# What a DUF488 domain protein asks of an antibody Fv, one change at a time

Target, a DUF488 domain-containing protein from a candidate division WOR-3 bacterium: MLKLIYTLGTGTRGIDNFLKIIKNFHIETVVDVRRFPTSKIEDFKKERLLLRCLKEGIEYIHLGDELGGYRKGGYEKWTKSDAFKSGIDKVAKIANNKIVCIICAETLPWKCHRRFIGKKLLTMGYRVIHIIDEKHTWVPKNESSKQMAFK

Starting binder, an antibody Fv with heavy chain (HC) and light chain (LC): VH: QVQLVQSGAEVKKPGASVKLSCKASGFTLADDYVSWVRQAPGQGLEWMGEIDLIDDETNYAQKFQGRVTITADTSTSTAYMELSSLRSEDTAVYYCARHPPDIYSVVTGNPVNDRVSWGQGTLVTVSS VL: DIQMTQSPSSLSASVGDKVTITCHASQGIRNYLAWYQQKPGKAPKPLIYAASNLQSGVPSRFSGGGSGADYTLTISSLQPEDFATYYCQQFYRYPYTFGQGTKVEIK

Here is the predicted structure of the unmutated complex.
């Protein structure tokens, strides 16, 4: 079964722009994969972001313990852990019923650990689209990019 | 000024190896793809392979698999191509080319990046 | 591998002529196609990316079109500096193959 999963970085954008993007892509559940879900922007701190999503009817789930970055030995090694596999299974279960967006802080997906989460989900039969902004996405050349470059 | 500067011409005997360099000037090689393309005298362009600097992965045309090695040193912003077991038919101009990450338009679904850069080319002559 | 076939292999034209070069892929490539201009002794110069988008600094007399497996490069009014060899390249699947080239010569 091939379901579509989005990713998005909070970056330096404001919360209103973030929620506009989320709604434009019809996302129903935000999965926050920041190991430490804090920010210089108050609305992107975990508790505030949860409330702002809830106000818009969007579910918020934090999987930072399972899928968060900042791992000793690098994130690629972390993808082999039982915790990572458990987090991936949780994302997959949600994505089978809801339109899911995985979020982290970095704007550029190729600089963020979420690209490894995307790689894993792709091997499980999901389509993964990394959102950059309202008008732009990224799909890696070597990750079945031809299957993902439709619009 | 943004450019790729390639190493100088080489003359080699059959059976030897050659290692060419391609240095970024005016920018850094960090999140790019660097490909190598050759052109034999009077012939068309032939894609040899590329390195993805994001994932440090390489892909080679089957014709060159086992003879070509593409590497990069991001600390010096330099890409390399080594071709082994040279034959006379490997006589060609060798180009490096840099492509940024492919960003797609939501409206069209098409790539929007236009920042492709080519090196000046390096002549490799293989003669007995 | 995806085979890229350009037509014609060469052509002769006069300044001011409209020139159309075609590129046929052995399968659909979903607009992952670029066009290049190459003059003798020089590196290829990018003209068109994503089938139809003009590279920065390329004159507007150049345009790209097509979809699926069939693409065109058009020069609306040929200029003296446009006599060169033109190549298409697909970026859909490895290896990223080129067409064999189309030489545009002065008549």
């Amino acid at each position: 079964m091939l379901k579509l999963i989005y990713t998005l970085g909070t970056g330096t954008r404001g919360i209103d722009n973030f929620l506009k993007i989320i709604k434009n892509f019809h996302i129903e559940t935000v999965v926050d994969v920041r190991r430490f879900p804090t920010s210089k922007i108050e609305d992107f701190k975990k508790e505030r972001l949860l409330l702002r999503c809830l106000k818009e009817g969007i579910e918020y789930i934090h999987l930072g313990d399972e899928l968060g970055g900042y791992r000793k030995g690098g994130y690629e090694k972390w993808t082999k852990s039982d915790a990572f596999k458990s987090g991936i299974d949780k994302v997959a279960k949600i994505a089978n019923n809801k339109i899911v967006c995985i979020i982290c802080a970095e704007t550029l997906p190729w600089k963020c650990h979420r690209r490894f989460i995307g790689k894993k989900l792709l091997t499980m039969g999901y389509r993964v689209i990394h959102i950059i902004d309202e008008k732009h996405t990224w799909v890696p050349k070597n990750e079945s990019s031809k299957q993902m470059a439709f619009k | 000024q943004v450019q790729l500067v390639q190493s100088g011409a080489e003359v080699k005997k059959p059976g030897a190896s050659v290692k060419l360099s391609c240095k970024a000037s005016g920018f850094t090689l960090a999140d790019d793809y660097v490909s190598w393309v050759r052109q034999a005298p009077g012939q068309g362009l032939e894609w040899m392979g590329e390195i993805d600097l994001i994932d440090d992965e390489t892909n080679y045309a089957q014709k060159f698999q086992g003879r070509v090695t593409i590497t990069a040193d991001t600390s010096t912003s330099t890409a390399y191509m080594e071709l082994s077991s040279l034959r006379s038919e490997d006589t060609a101009v060798y180009y490096c080319a840099r492509h940024p990450p492919d960003i797609y338009s939501v409206v069209t679904g098409n790539p929007v990046n236009d920042r492709v850069s080519w090196g000046q080319g390096t002549l490799v002559t293989v003669s007995s | 591998d995806i085979q890229m076939t350009q037509s014609p292999s060469s052509l002769s034209a006069s300044v001011g002529d409209k020139v159309t070069i075609t590129c046929h892929a052995s399968q659909g490539i979903r607009n992952y196609l670029a066009w290049y201009q190459q003059k003798p002794g020089k590196a290829p110069k990018p003209l068109i990316y994503a089938a139809s988008n003009l590279q920065s600094g390329v004159p507007s007399r150049f345009s790209g079109g097509g979809s699926g497996a069939d693409y065109t490069l058009t020069i609306s009014s040929l200029q003296p500096e446009d006599f060169a060899t033109y190549y298409c390249q697909q970026f859909y699947r490895y290896p990223y193959t080129f067409g064999q080239g189309t030489k545009v010569e002065i008549k």

Residues are counted straight along each chain, so these are not Kabat or IMGT numbers. The part of the target that matters here is built from helix residues such as W110, K111, R115, K119 and S144, a short strand stretch at H136, T137 and W138, and neighbouring loop residues including K135, V139 and P140. It is rich in lysine and arginine, with the large aromatic face of W110 among them and the greasy side chain of V139 nearby. The starting binder had no reliable predicted placement on the target, so its contacts can't be described.

Both the structures and the verdicts below come from computation: a model's judgement of each predicted interface decided the outcome, and nothing was measured at the bench. Each step was compared with the best design so far, which I'll call the template.

## Step 1: HC Y104D

This change swapped a large aromatic residue in the third heavy-chain loop (CDR-H3) for a small acid. With no dependable pose for the template, there was no known contact for Y104 to lose. The change was predicted to be deleterious, and Y104 stayed. The variant had no trustworthy pose either, so the contacts can't say why.

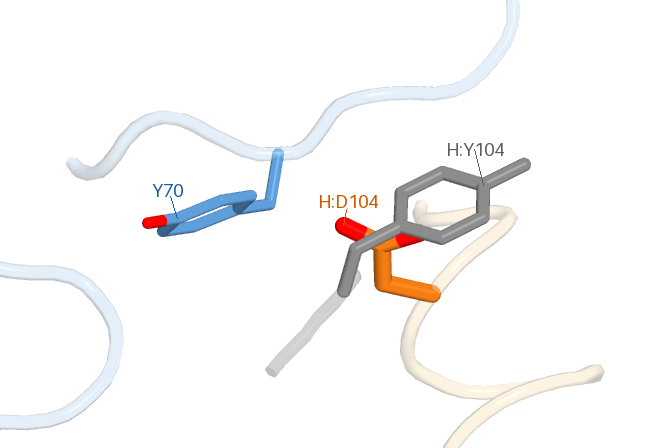
Close-up of HC Y104D with target residue Y70, the old binder laid onto the new pose; the old side chain is gray, the new one orange and the target blue. Here and below, any dashes link polar atoms that lie close in one sampled model; the text goes by what most predictions agree on, which may be fewer bonds.

## Step 2: HC G109I

G109 sits further along CDR-H3, and its role in the template was equally unknown. Isoleucine adds a bulky, greasy side chain where there had been none. The variant was predicted to bind worse than the template, which kept its glycine. Again no reliable pose emerged. Glycine gives a loop unusual freedom, and losing that may have mattered, but this is a guess from general chemistry.

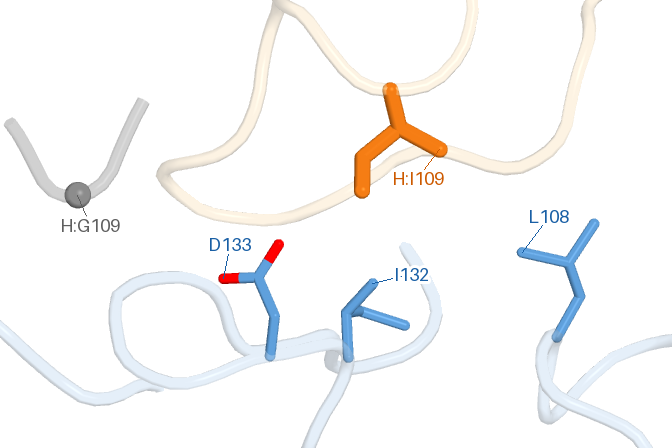
Close-up of HC G109I with target residues L108, I132 and D133, the old binder laid onto the new pose.

## Step 3: HC D31P + HC G109D

Here two changes came together: D31 in CDR-H1 became proline, losing its negative charge, and G109 became aspartate, gaining one. Neither original residue had a contact that could be trusted. The pair was expected to hurt, so the template carried on unchanged. Without a firm pose for the variant, the harm can't be assigned to either change.

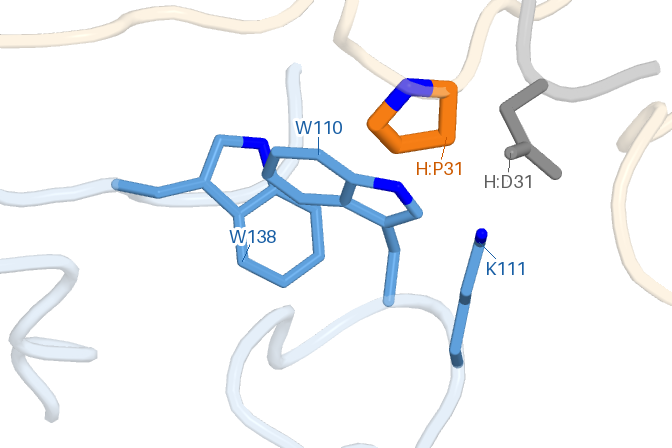
Close-up of HC D31P with target residues W110, K111 and W138.

## Step 4: HC G109T

Position 109 again, this time with threonine, which is smaller than isoleucine and uncharged, unlike aspartate. The template's glycine still had no defined partner. This version was also predicted to be harmful, and G109 was retained. The contacts remained unresolved, but a greasy, an acidic and a small polar side chain had now all been tried here without benefit, though the acid came with a second change. That pattern fits a position that favors having no side chain.

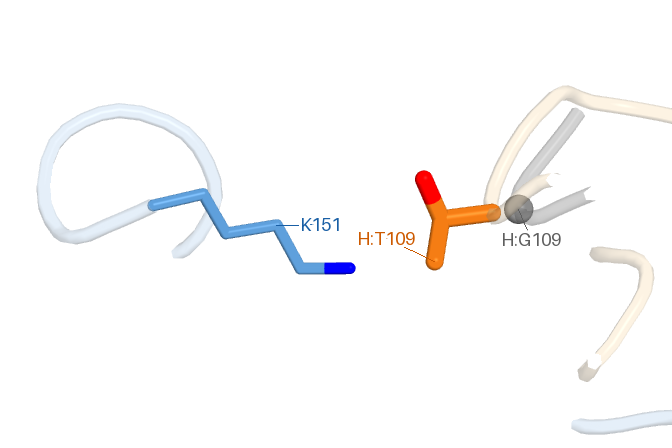
Close-up of HC G109T with target residue K151.

## Step 5: HC D102L

D102 lies near the start of CDR-H3. The change replaced its charged side chain with a greasy one of moderate size; what the aspartate had been doing was unknown. The variant was predicted to bind better and became the new template. It also had contacts that could be read: L102 lightly touched the target's T137, W138, V139 and K141. Leucine is a natural neighbor for valine and tryptophan, which may be part of the reason, although the touches were slight.

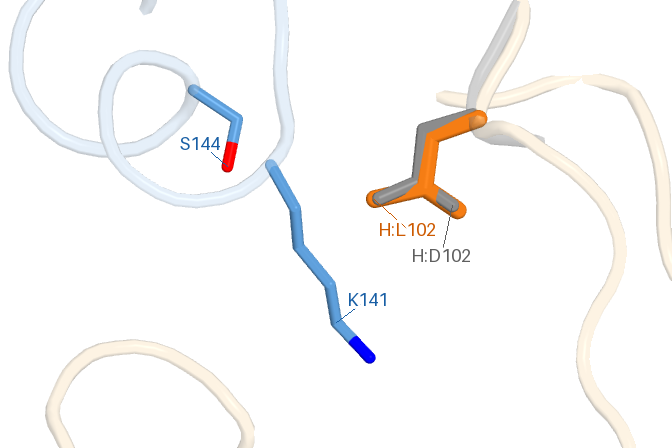
Close-up of HC D102L with target residues K141 and S144.

## Step 6: HC I54V

In the template, I54 of CDR-H2 packed against the target's W110 and R115, and its backbone hydrogen-bonded to R115. Valine is the same kind of side chain, one carbon shorter. The trim was predicted to be deleterious, so I54 stayed. V54 still packed on R115 but no longer on W110, and the backbone hydrogen bond disappeared. Next door, D55 lost its salt bridge with K119, while LC Y94 gained packing on N142. The shorter side chain probably covered the tryptophan less well.

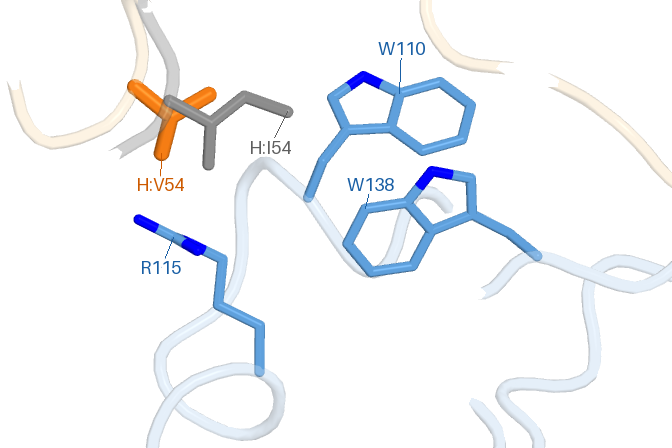
Close-up of HC I54V with target residues W110, R115 and W138.

## Step 7: HC D55E

D55, also in CDR-H2, formed salt bridges with the target's R115 and K119 and packed on K119. Glutamate carries the same charge on a longer arm. The swap was predicted to be neutral, and the template kept its aspartate. E55 made the same salt bridges and the same packing. With the charge preserved and both partners still in reach, little difference would be expected.

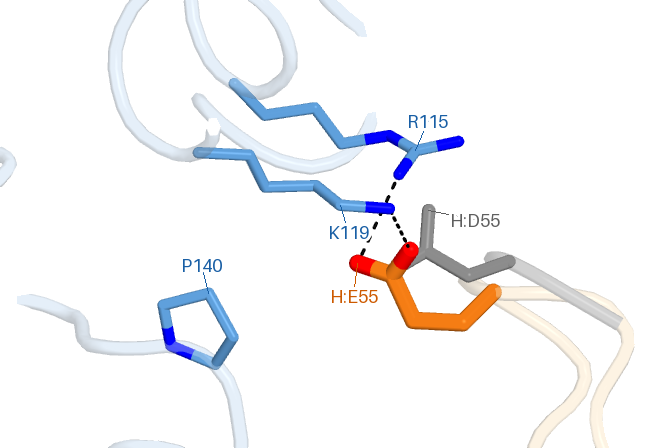
Close-up of HC D55E with target residues R115, K119 and P140.

## Step 8: HC Y104A

This step returned to Y104, now with a pose to examine. Its listed contact was a hydrogen bond between its backbone and that of T137 on the target; the aromatic ring had no contact of its own. Alanine removes the ring. The change was predicted to be beneficial and entered the template. A104 kept the backbone bond, L102 gained a backbone bond to V139 and packed on it, and LC R30 hydrogen-bonded to the backbone of Q147. D55 lost its salt bridge with R115. The ring was apparently dispensable, and a small residue may have let the loop sit closer.

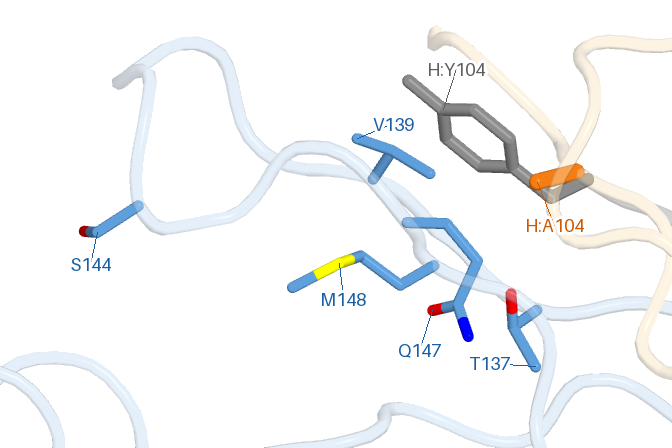
Close-up of HC Y104A with target residues T137, V139, S144, Q147 and M148.

## Step 9: HC T108L

T108, in the later part of CDR-H3, made only a glancing contact with A149 in the template. Leucine is larger and fully greasy. The variant was predicted to bind far worse, and the threonine remained. The reliable pose was gone as well. So faint a contact can't account for so large a loss; perhaps the loop itself tolerated leucine poorly.

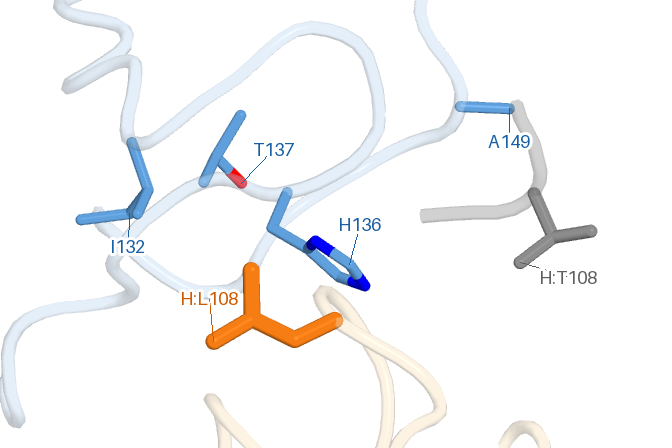
Close-up of HC T108L with target residues I132, H136, T137 and A149, the variant laid onto the earlier design's pose.

## Step 10: HC T108D

The same threonine, with the same faint touch on A149, was changed to aspartate, which is close to it in size but negatively charged. This was expected to hurt badly, and the template again held on to T108. As with leucine, no dependable pose survived. Since a greasy and an acidic replacement both failed, charge alone is not the explanation, and the contacts don't supply another.

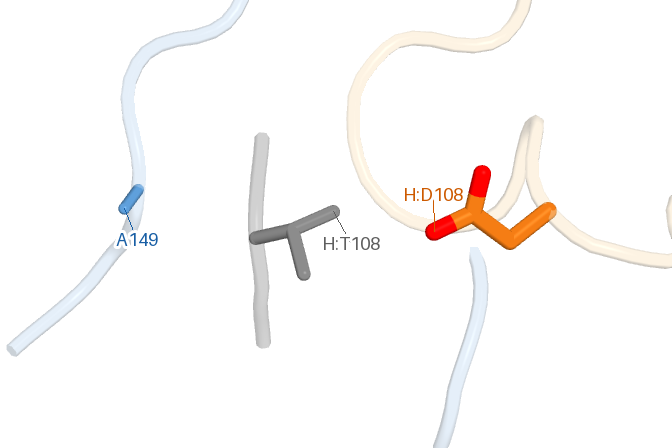
Close-up of HC T108D with target residue A149, the variant laid onto the earlier design's pose.

## Step 11: HC S105V

S105 sits beside A104 in CDR-H3 and brushed against the target's K135. Valine trades its small polar side chain for a branched, greasy one. The prediction was strongly harmful, and the serine stayed. The variant lost its confident placement. A greasy group is a poorer companion for a lysine than a hydroxyl is, but the original contact was too slight to explain the whole drop.

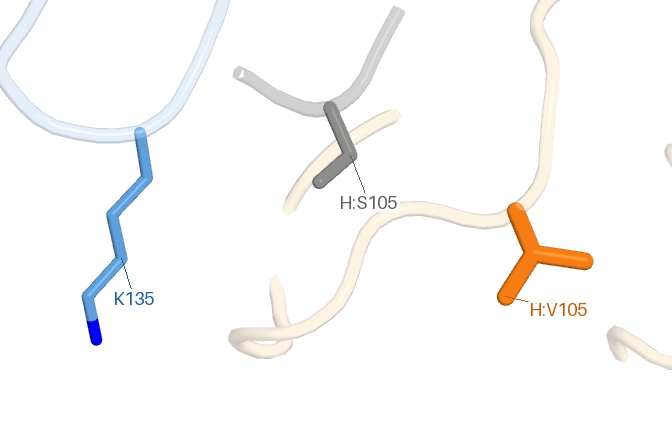
Close-up of HC S105V with target residue K135, the variant laid onto the earlier design's pose.

## Step 12: HC D55E + LC Y96D

This step paired the earlier CDR-H2 swap with a new one in CDR-L3. In the template, D55 held a salt bridge with K119 only, and LC Y96 made light contact with K141 and K146. Together the changes were predicted to be helpful, and both went into the template. E55 bridged R115 as well as K119, and LC D96 formed a salt bridge with K141. Elsewhere, HC Y33 hydrogen-bonded to the backbone of K141, E50 packed on K141 and I54 packed on W138, while LC Y32 and F91 lost their contacts with K146. Added negative charge among basic residues is a plausible reason. D55E had been neutral alone in an earlier template, which points toward Y96D without proving it.

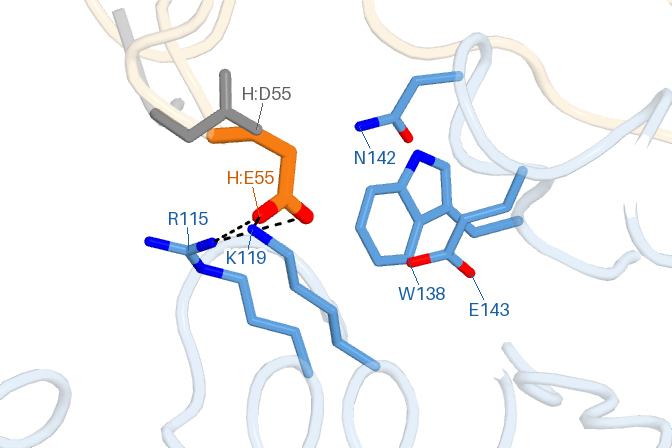
Close-up of HC D55E with target residues R115, K119, W138, N142 and E143.

## Step 13: HC P101I + HC L102W

Two neighbors in CDR-H3 changed at once. P101 packed on the target's W110; L102 packed on V139 and K141 and shared a backbone hydrogen bond with V139. The double change was predicted to be far worse, so both residues stayed. I101 still packed on W110, and W102 still packed on V139 and K141, but the backbone bond to V139 was lost. So were E50's packing on K141 and a backbone hydrogen bond from LC Y92 to S144, while D31 gained a hydrogen bond to W110. The bulk of tryptophan may have disturbed the loop, though the pair can't be separated.

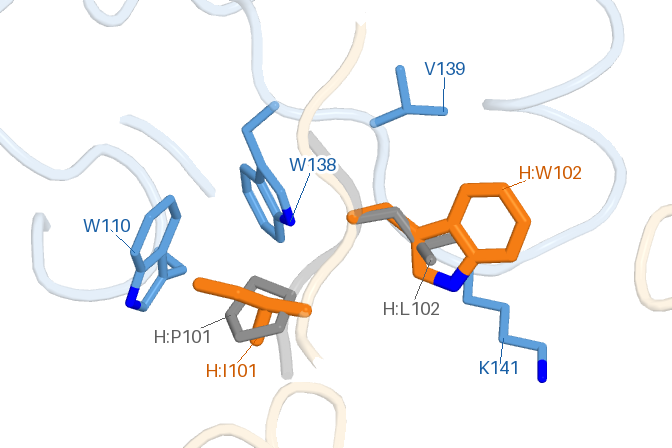
Close-up of HC P101I + HC L102W with target residues W110, W138, V139 and K141.

## Step 14: HC P111L

P111, late in CDR-H3, had no steady contact with the target. Leucine is greasy too, but more flexible. The change was predicted to bind better, and the template took it up. L111 just reached V139. Two greasy side chains meeting is favorable, yet the touch was so light that it probably isn't the full story.

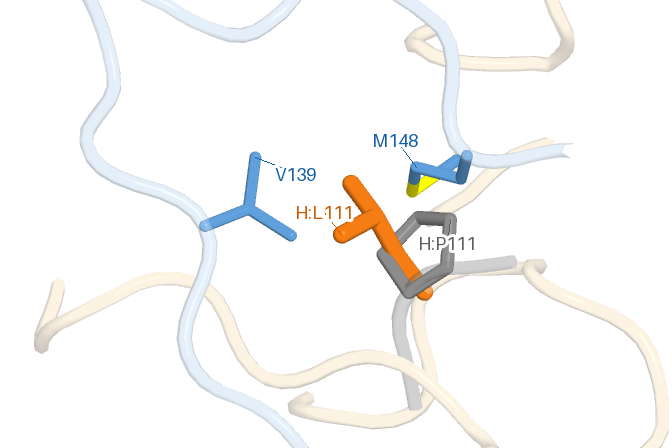
Close-up of HC P111L with target residues V139 and M148.

## Step 15: LC R30T

LC R30, in CDR-L1, lightly touched S144 and Q147. Threonine is shorter and uncharged. The swap was predicted to be harmless but no improvement, and the arginine was kept. T30 packed on M148 instead. One modest contact seems to have replaced another, and in a region already rich in lysine a positive charge would not be missed.

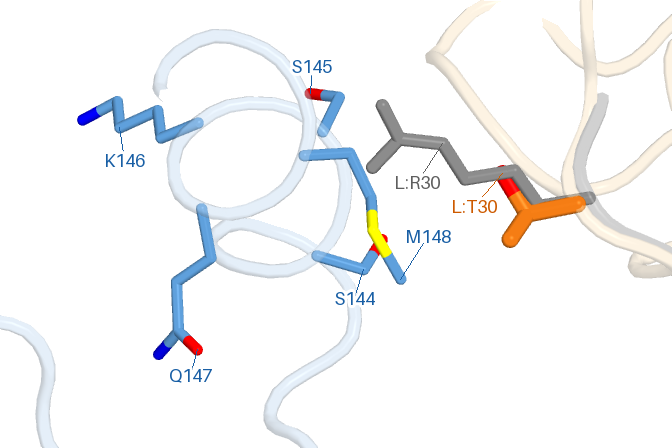
Close-up of LC R30T with target residues S144, S145, K146, Q147 and M148.

## The final design and what this target wants

The overall best was the template from step 14, carrying HC D102L, D55E, Y104A and P111L with LC Y96D. It was predicted to bind far better than the starting binder, with a confident pose.

Final binder: VH: QVQLVQSGAEVKKPGASVKLSCKASGFTLADDYVSWVRQAPGQGLEWMGEIDLIEDETNYAQKFQGRVTITADTSTSTAYMELSSLRSEDTAVYYCARHPPLIASVVTGNLVNDRVSWGQGTLVTVSS VL: DIQMTQSPSSLSASVGDKVTITCHASQGIRNYLAWYQQKPGKAPKPLIYAASNLQSGVPSRFSGGGSGADYTLTISSLQPEDFATYYCQQFYRYPDTFGQGTKVEIK

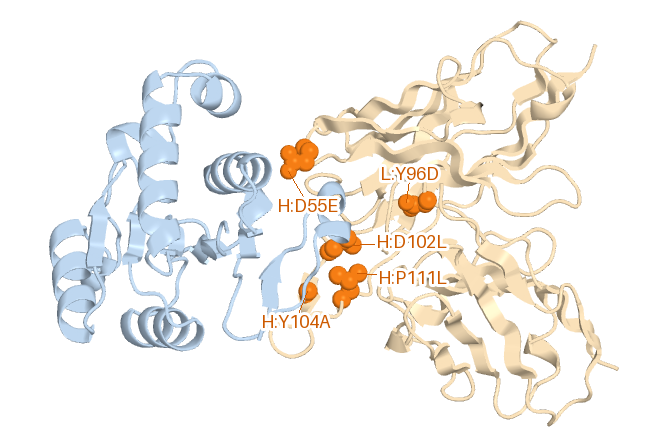
The whole final complex, with the target pale blue, the binder pale orange and the side chains that differ from the start shown as orange spheres.

The predictions favor acids facing the target's basic patch. In the final model, HC D31 pairs with K111, E55 with R115 and K119, E57 with K119, and both HC E50 and LC D96 with K141. At HC 55, aspartate and glutamate look interchangeable on their own, so the charge seems to matter more than the length.

W110 wants greasy cover, which HC I54, P101 and I103 provide; shortening I54 to valine was unfavorable. The middle of CDR-H3 works largely through its backbone, with L102, A104 and V106 bonding to V139, T137 and K135. Leucine suits position 102 better than aspartate, while tryptophan there is a risk, with the caveat that it was tried only alongside P101I. Alanine is favored at 104, where aspartate did poorly in the original template.

The rest of that loop calls for restraint. The predictions favor keeping S105, T108 and G109, since every replacement tried at those positions scored worse, even though the contacts rarely show why. Leucine is preferred to proline at 111, and LC position 30 appears tolerant.